User: The target is a NusG-like N-terminal domain-containing protein from Nitrospirota, and the binder is a 69-residue minibinder. Here are both chains.
Target sequence: MQAHETEGPTRRSPEMQWYLVNTKPRAEKLAEFHLQKLGVETFNPQIKQHKVIRRKRRLVISPLFPSYLFVRFDPALHYRMVHYATGVRKVVSFGETLARVEESLIEGIKARLHQGYVMIAKPSSFQPGQRVRIHTGPLQGLEAVFEREMDDRQRVALLLQTVAYQARVVVPIDQISNL
Starting design: EEEEEERKEARKQLKKLEKYNKVIAKNLLMFFDEVNFEDFFKFMQLLMLYLEDEEEEERRRRRRRRRRR

Structure prediction before any mutation:
């Protein structure tokens, strides 16, 4: 007896697109779990960053987009399944038009993941006077002394330790790390 | 030059988004230069319009409850 059930929902059709789904508050993982059990592809990007909570620095992992989830499905086939899934508030739409998300945005976010997380540079994890190494960019390989974080929280001021003098440079924080 | 003007406009829109969702706006601002600009900007506009619509619906719900008195 030949098996005729090989055409399952795993086929990638041109009608399968990414859409934005609004979840119930703090239900992103719950919605993702139930949608995945139904065979629906989901993407819930997480961000890993240091935060000051009650005057202590803590490593926090949280949704990049709280209360939102990216879901890849064909609306003609699976709209109700997605809309009524546990943890889902609604499929985001403007009138009858669903909020389609460009594939290149999804791919761009995925390309920035490190071990499943978007890494935000550690804007206040370095202390003045701390030795750091520059691991990318035009100053790669040099050691420096951390001076301070710039107001944009994306760049840092460093004092390069050359043979003859100290030079102050400003580089993106993601170019440096602890020794 | 035209790219720099688009980036200035995108940052302006991100600050507007902060009105509706500070966490998302902050995360997007940190991300802004890391992903494809056009797709990112379209997504941001879509999200802002949706959040504006949600806020309007919430205001209408609150007015209905207050009018029962």
């Amino acid at each position: 007896m030949q098996a005729h059930e090989t055409e399952g929902p795993t086929r990638r059709s041109p009608e399968m697109q990414w859409y934005l789904v609004n979840t119930k508050p703090r239900a992103e993982k719950l919605a993702e779990f139930h949608l995945q059990k139904l065979g629906v592809e989901t993407f819930n990007p997480q961000i890993k960053q240091h935060k000051v909570i009650r005057r202590k620095r803590r490593l926090v992992i949280s949704p990049l987009f709280p209360s939102y989830l990216f879901v890849r499905f064909d609306p003609a086939l699976h709209y109700r399944m997605v809309h009524y899934a546990t943890g889902v508030r609604k499929v985001v739409s403007f009138g009858e038009t669903l909020a389609r998300v460009e594939e290149s945005l999804i791919e761009g976010i995925k390309a920035r993941l490190h071990q499943g997380y978007v890494m935000i540079a550690k804007p206040s994890s370095f202390q003045p006077g701390q030795r750091v190494r520059i691991h990318t960019g035009p100053l790669q390989g040099l050691e420096a002394v951390f001076e301070r974080e710039m107001d944009d929280r994306q760049r840092v001021a460093l004092l390069l330790q050359t043979v003859a003098y100290q030079a102050r440079v400003v580089v993106p924080i993601d170019q440096i790390s602890n020794l | 030059e035209e790219e720099e003007e688009e980036r200035k406009e995108a940052r302006k829109q991100l600050k507007k988004l902060e009105k509706y969702n500070k966490v998302i706006a902050k995360n997007l601002l940190m991300f802004f230069d890391e992903v494809n600009f056009e797709d990112f900007f379209k997504f941001m506009q879509l999200l802002m319009l949706y959040l504006e619509d949600e806020e309007e619906e919430e205001r209408r719900r609150r007015r209905r409850r207050r009018r029962r008195r």
What does the site look like?

Reply: It mixes nonpolar surface with charge. The target's Phe65, Pro66, Tyr68, Phe70 and Phe94 offer aromatic and nonpolar area, its Leu105, Gly108 and Ile109 line a helix, and its Arg89, Lys90 and Arg112 bring positive charge. The binder covers this with helix 2 and helix 3, joined by a loop. Every structure and every binding effect discussed here is a computer prediction, not a measurement.

User: Take I24E on the starting design. How does it do?

Reply: It ranks far worse, so the starting design remains the running best. Ile24, on helix 2, lies against the target's Phe65, Pro66 and Tyr68. With Glu24 the model cannot settle on a docked arrangement, so there are no new contacts to read. A likely reason is that a charged side chain suits this largely nonpolar patch poorly.

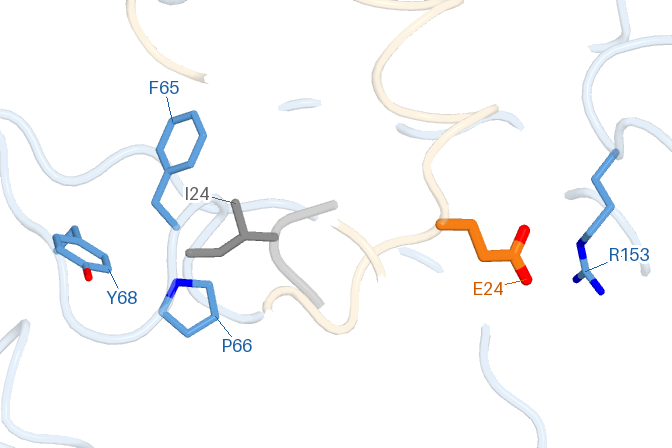
I24E, with the variant laid onto the earlier design's pose: old side chain gray, new one orange, and target residues, including Phe65, Pro66 and Tyr68, blue. In every panel, a dashed line is a polar contact in that particular model; only those that persist from model to model count as bonds in the text.

User: And F31E + D39W?

Reply: The pair is expected to be a far weaker binder, and the running best is unchanged. Phe31, on helix 2, packs against the target's Leu64, Arg112 and Val118. Asp39, on helix 3, hydrogen-bonds to the target's Ser104 and touches Leu105, though it sits near the like-charged Glu102. The variant has no reliable predicted pose. Losing Phe31's nonpolar packing may contribute, but the two edits cannot be separated.

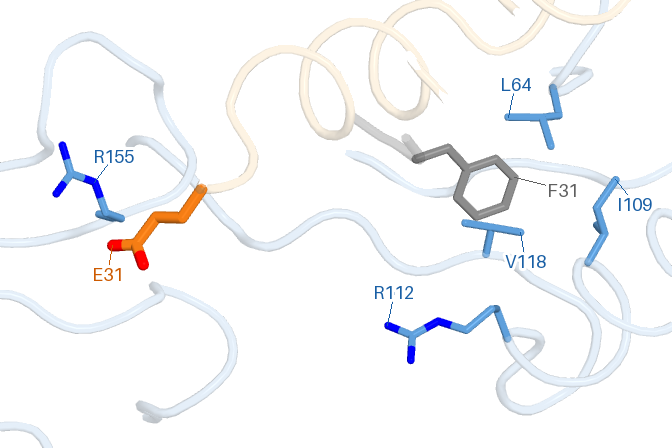
F31E, with the variant laid onto the earlier design's pose, near the target's Leu64, Ile109, Arg112 and Val118.

User: What about N27R?

Reply: Its predicted affinity is higher, and it becomes the running best. Asn27, on helix 2, hydrogen-bonds to the backbone of the target's Leu64 and packs on that residue. Arg27 hydrogen-bonds to the backbone of both Pro63 and Leu64, and also packs on Ile47 and Phe65. The longer side chain probably helps by reaching more of the target, while keeping the polar link.

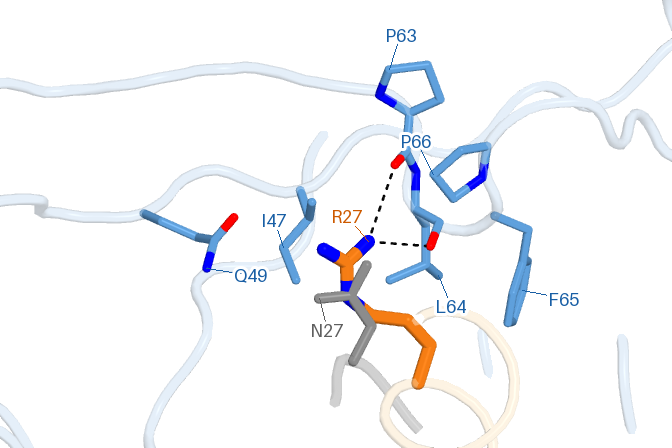
N27R beside the target's Ile47, Pro63, Leu64 and Phe65.

User: Next, E34L on that design.

Reply: This design scores far below the running best and is dropped. Glu34, on helix 2, forms a salt bridge with the target's Arg112. Leu34 still touches Arg112, and its backbone hydrogen-bonds to it, but the charge pairing is gone. That loss is a plausible cause. Elsewhere, the binder's Tyr50 also gives up a hydrogen bond to the target's Arg89.

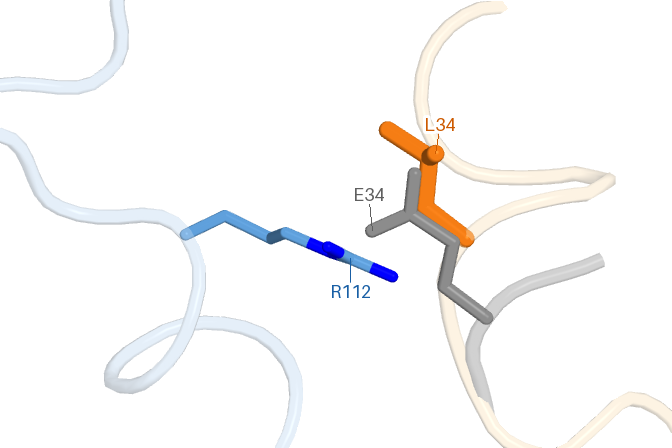
E34L next to the target's Arg112.

User: How does Y50M compare?

Reply: It is predicted to bind far worse, so N27R still leads. Tyr50, on helix 3, hydrogen-bonds to the target's Asn22 and Arg89 and packs on Lys90 and Val92. Methionine's side chain cannot replace those hydrogen bonds, which may be why the edit fails in this design. The model offers no dependable pose for Met50, so what it would touch is unknown.

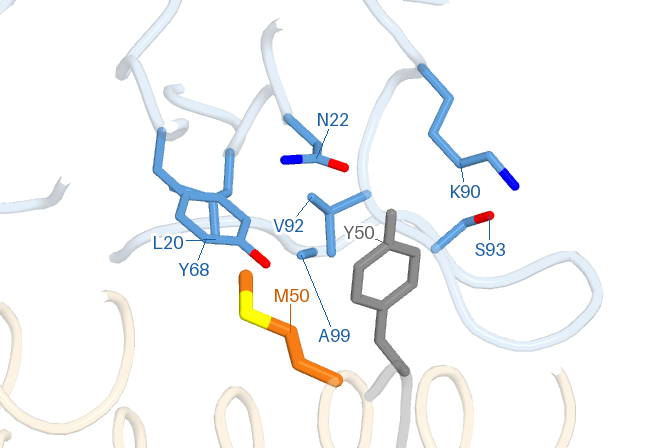
Y50M, with the variant laid onto the earlier design's pose, near the target's Asn22, Tyr68, Lys90 and Val92.

User: Now M30E.

Reply: M30E ranks worse, by a plain rather than a large margin, and is not kept. Met30, on helix 2, packs on the target's Ile47 and Ile120, and its backbone hydrogen-bonds to Arg112. Glu30 retains only the Ile120 contact, and the whole pose shifts. The binder's Lys42 gains contacts with Ser104 and Leu105, without making up the difference. A charge beside two isoleucines is probably unfavorable.

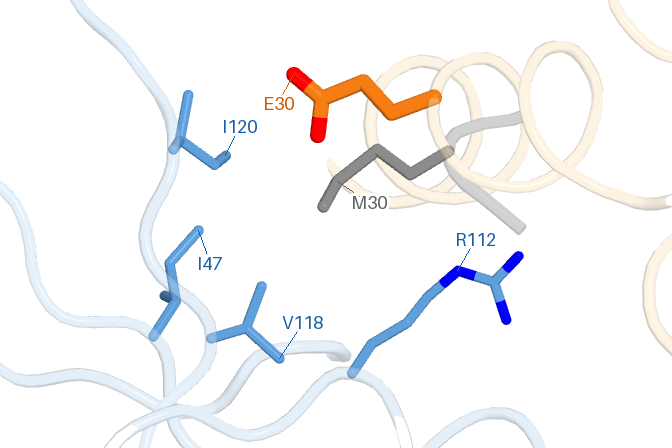
M30E around the target's Ile47, Arg112 and Ile120.

User: And F31Y, a single edit at position 31?

Reply: The predicted affinity is far lower, and the running best stands. In this design Phe31 packs on the target's Leu64, Ile109 and Arg112. Tyrosine keeps the aromatic ring and adds one hydroxyl, yet the model no longer finds a convincing pose. The added polar group may sit badly in a mostly nonpolar pocket.

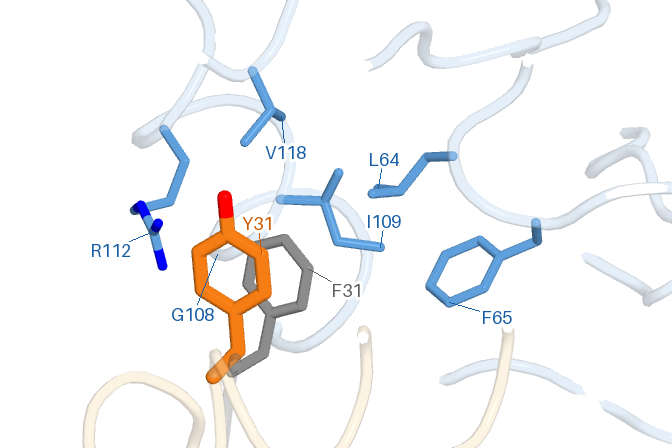
F31Y, with the variant laid onto the earlier design's pose, near the target's Leu64, Ile109, Arg112 and Val118.

User: What does L28N + V35M + F43N do?

Reply: The triple edit ranks far worse and is set aside. Leu28, on helix 2, packs on the target's Phe65. Val35, in the loop, touches Leu105 and Gly108, while Phe43, on helix 3, packs on Leu20, Val101 and Leu105. No trustworthy pose emerges for the variant. Two of the edits place a polar asparagine against nonpolar surface, a likely handicap, but the trial cannot say which edit matters most.

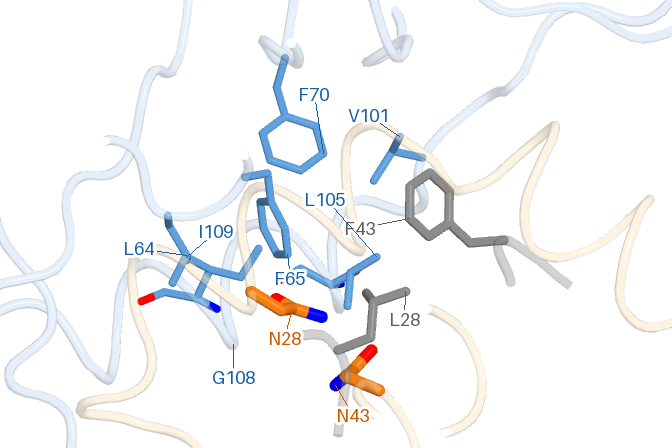
L28N and F43N, with the variant laid onto the earlier design's pose, near the target's Phe65, Val101 and Leu105.

User: Then V35L + D53N?

Reply: This one scores above the running best and replaces it. The direct contacts don't explain why: Leu35, in the loop, keeps the target's Gly108 but loses Leu105, and Asn53, on helix 3, has no steady contact where Asp53 touched Phe94. Other binder residues change too. Asp39 gains Leu105, Phe43 gains Phe65 and Leu46 gains Phe94, while Met30 loses its backbone hydrogen bond to Arg112. Credit cannot be divided between the two edits.

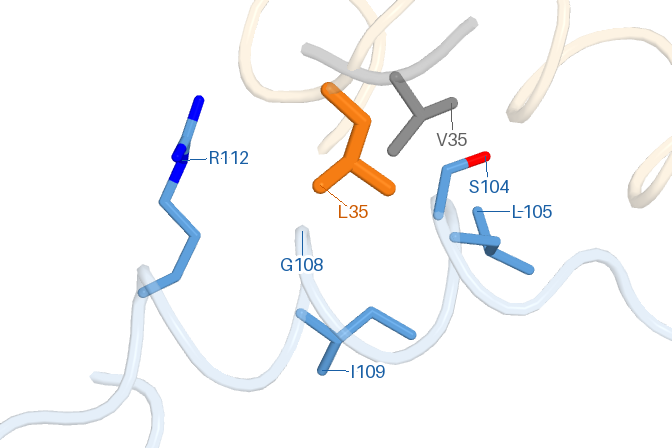
V35L beside the target's Leu105, Gly108 and Ile109.

User: With that as the base, what about L47M + L51K?

Reply: It is expected to be a much weaker binder, and the base is kept. Leu47, on helix 3, packs on the target's Leu20 and Tyr68; Met47 holds Tyr68 but loses Leu20. Position 51 only grazes Tyr68 with either residue. The binder's Asp39 also loses Leu105. These changes look small for so large a drop, so the contacts leave it partly unexplained.

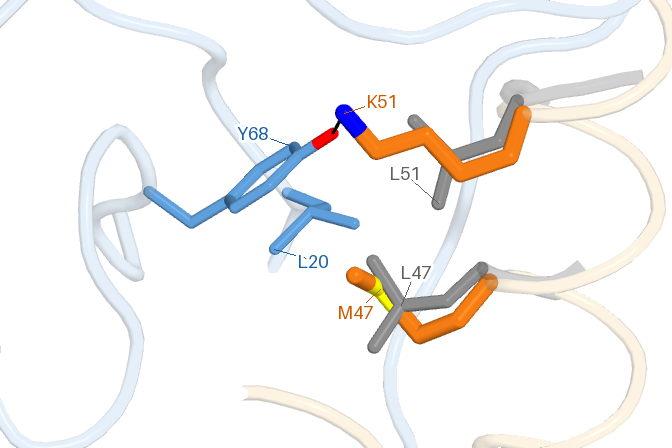
L47M and L51K near the target's Leu20 and Tyr68.

User: D33N?

Reply: Its predicted affinity is about the same, so the running best isn't replaced. Residue 33, on helix 2, makes no steady contact with the target as either aspartate or asparagine. With nothing touching it, removing the charge probably has little to act on.

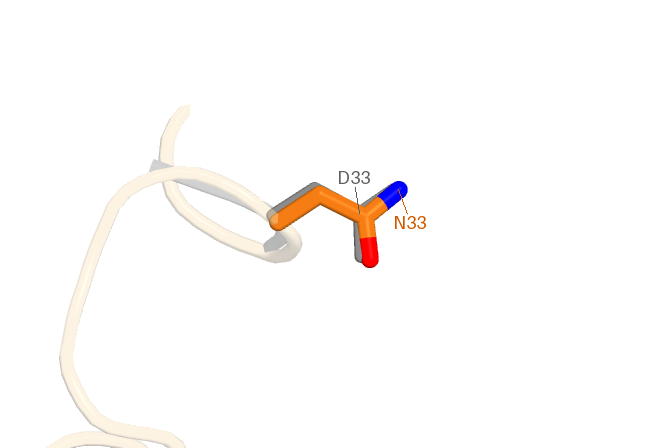
D33N, with no target residue close enough to be drawn.

User: And L49I?

Reply: It ranks level with the running best, which stays in place. Residue 49, on helix 3, packs on the target's Phe94 before and after the edit. Leucine and isoleucine are nonpolar and equal in size, which fits the lack of change.

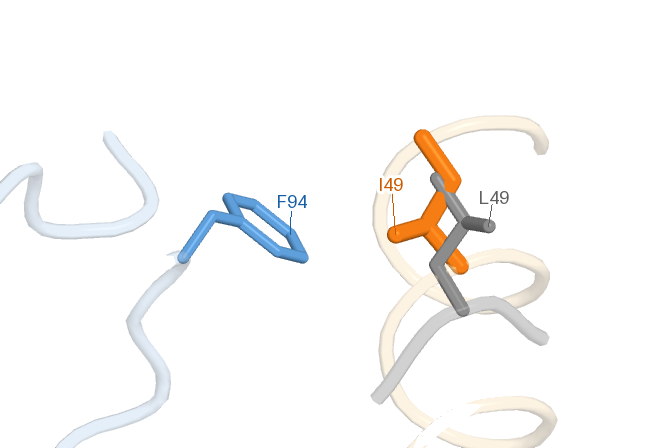
L49I against the target's Phe94.

User: What if F31Y is tried again, now on this newer design?

Reply: It again ranks far worse and is not adopted. This time there is a pose to read. Phe31 packs on the target's Leu64, Arg112 and Val118. Tyr31 keeps Leu64 and Val118, adds Ile120 and hydrogen-bonds to the backbone of Met119, but loses Arg112. The binder's Ile24 also loses Phe65. The new hydrogen bond evidently doesn't compensate in the prediction, perhaps because the hydroxyl disturbs nonpolar packing.

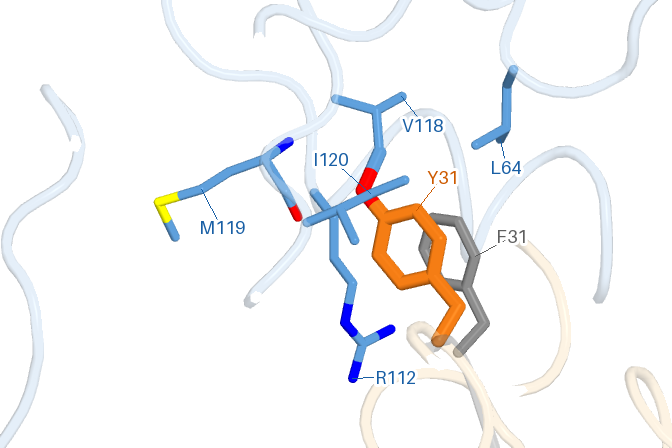
F31Y in the newer design, beside the target's Leu64, Arg112, Val118 and Met119.

User: How about R27M?

Reply: The design is predicted to bind far worse, so Arg27 remains. That arginine packs on the target's Ile47, Leu64 and Phe65 and hydrogen-bonds to the backbone of Pro63 and Leu64. Met27 comes with no pose worth trusting. Methionine is long and nonpolar, but its side chain cannot supply those hydrogen bonds, which is the likeliest weakness.

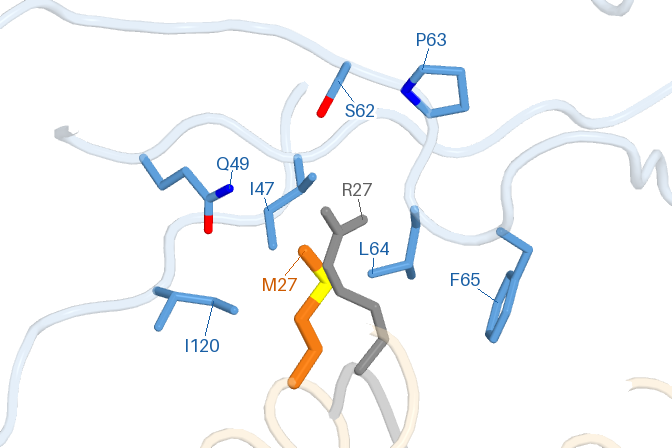
R27M near the target's Ile47, Pro63, Leu64 and Phe65.

User: Now L29R + D33N + Y50M.

Reply: Together they rank better, giving a new running best. Residues 29 and 33, both on helix 2, have no steady target contact before or after. Tyr50 gives up its hydrogen bonds to the target's Asn22 and Arg89, and Met50 packs instead on Leu20, Phe65 and Tyr68, a nonpolar match that may help. The pose shifts: the binder's Asp39 now forms a salt bridge with Arg112, while Glu34 loses its own. Y50M alone did far worse in an earlier design and D33N alone changed little, so the gain depends on the combination or the background, and the share due to L29R is unknown.

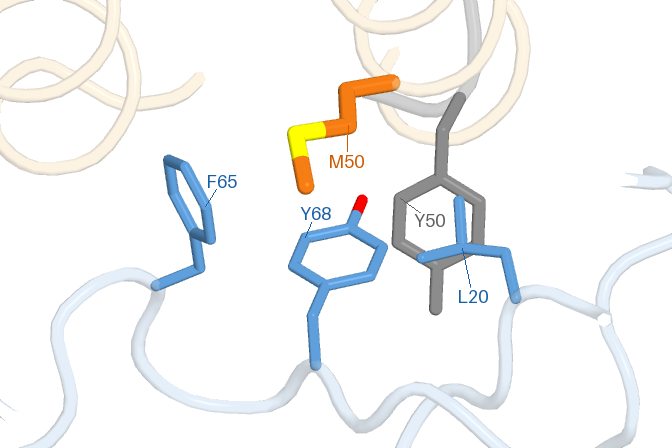
Y50M, with the old binder laid onto the new pose, beside the target's Leu20, Phe65 and Tyr68.

User: And F31M + M44L + E52K on top of that?

Reply: This design falls far below the running best and is rejected. Met31 merely grazes the target's Ile109, losing the Leu64, Arg112 and Val118 packing of Phe31. Residue 44, on helix 3, has no steady contact either way, and Lys52, also on helix 3, loses Glu52's contact with Phe94. The pose moves, and Asp39's salt bridge with Arg112 disappears. Losing the aromatic ring at position 31 is a reasonable suspect, though the edits came together.

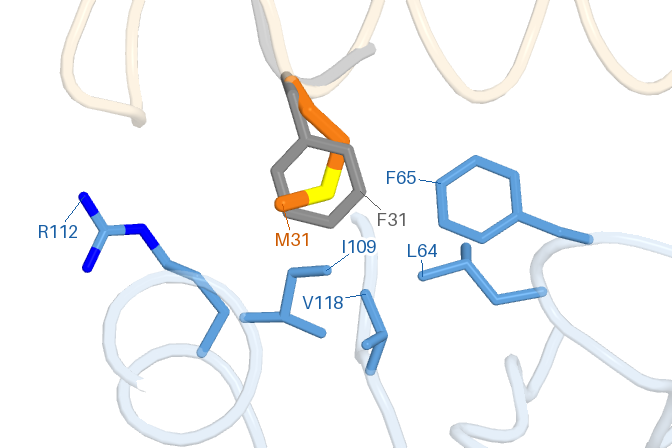
F31M near the target's Leu64, Ile109, Arg112 and Val118.

User: What about E54D?

Reply: It ranks far worse, and the running best holds. Glu54, on helix 3, hydrogen-bonds to the target's Tyr68. Aspartate carries the same charge on a shorter side chain, so it may not reach as well. The model gives no firm pose for Asp54, so that remains a guess.

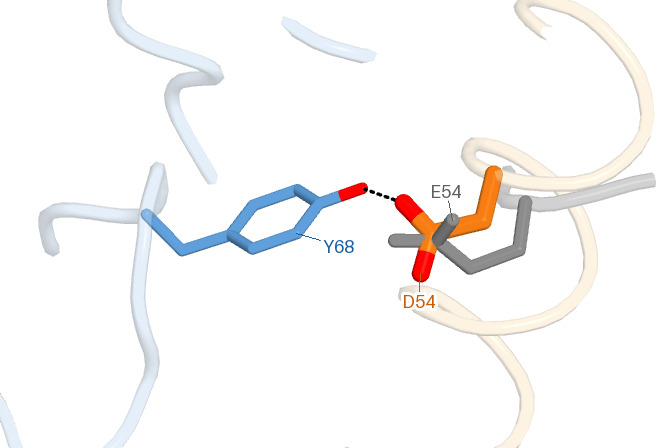
E54D beside the target's Tyr68.

User: Which design ends up best overall?

Reply: The one reached with L29R + D33N + Y50M, which also carries N27R and V35L + D53N. It ranks far better than the starting design, and its predicted interface is confident.
Best design: EEEEEERKEARKQLKKLEKYNKVIAKRLRMFFNELNFEDFFKFMQLLMLMLENEEEEERRRRRRRRRRR

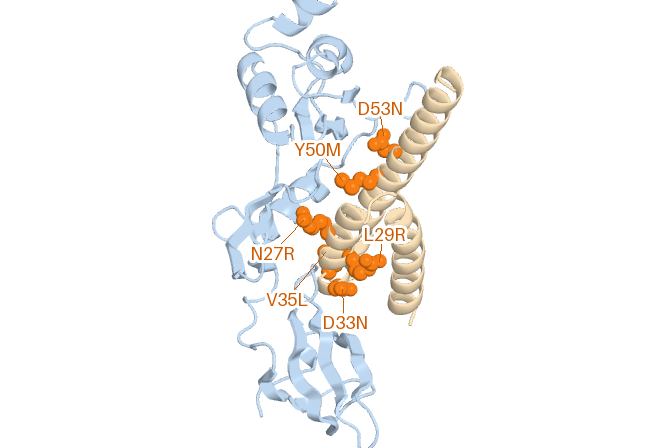
The whole final complex, target pale blue and binder pale orange, with the side chains that differ from the start as orange spheres.

User: So what does this target want from a binder?

Reply: The predictions favor a nonpolar helix 2 face with one well-placed arginine. Position 31 is the strictest: keep phenylalanine, since tyrosine fails twice on its own, and glutamate and methionine fail within combinations. Keep position 24 nonpolar against the target's Phe65 and Tyr68, and position 30 nonpolar near Ile47 and Ile120; glutamate hurts at both. Position 27 wants arginine, which both packs and hydrogen-bonds to the backbone of Pro63 and Leu64.

On helix 3, keep Glu54 near Tyr68, and a nonpolar residue at 49 against Phe94, where leucine and isoleucine do equally well. Leu47 and Phe43 are safer left alone, though their edits were tested only in company. An acidic partner for Arg112 also seems useful: Glu34 plays that part early, Asp39 in the final design.

Position 50 depends on context. Tyrosine suits the earlier design, while methionine works in the final combination. The benefit of V35L + D53N is likewise shared and unexplained. Above all, avoid putting charge into the nonpolar patches, or trading away a side chain that hydrogen-bonds to the target without a new set of contacts to replace it.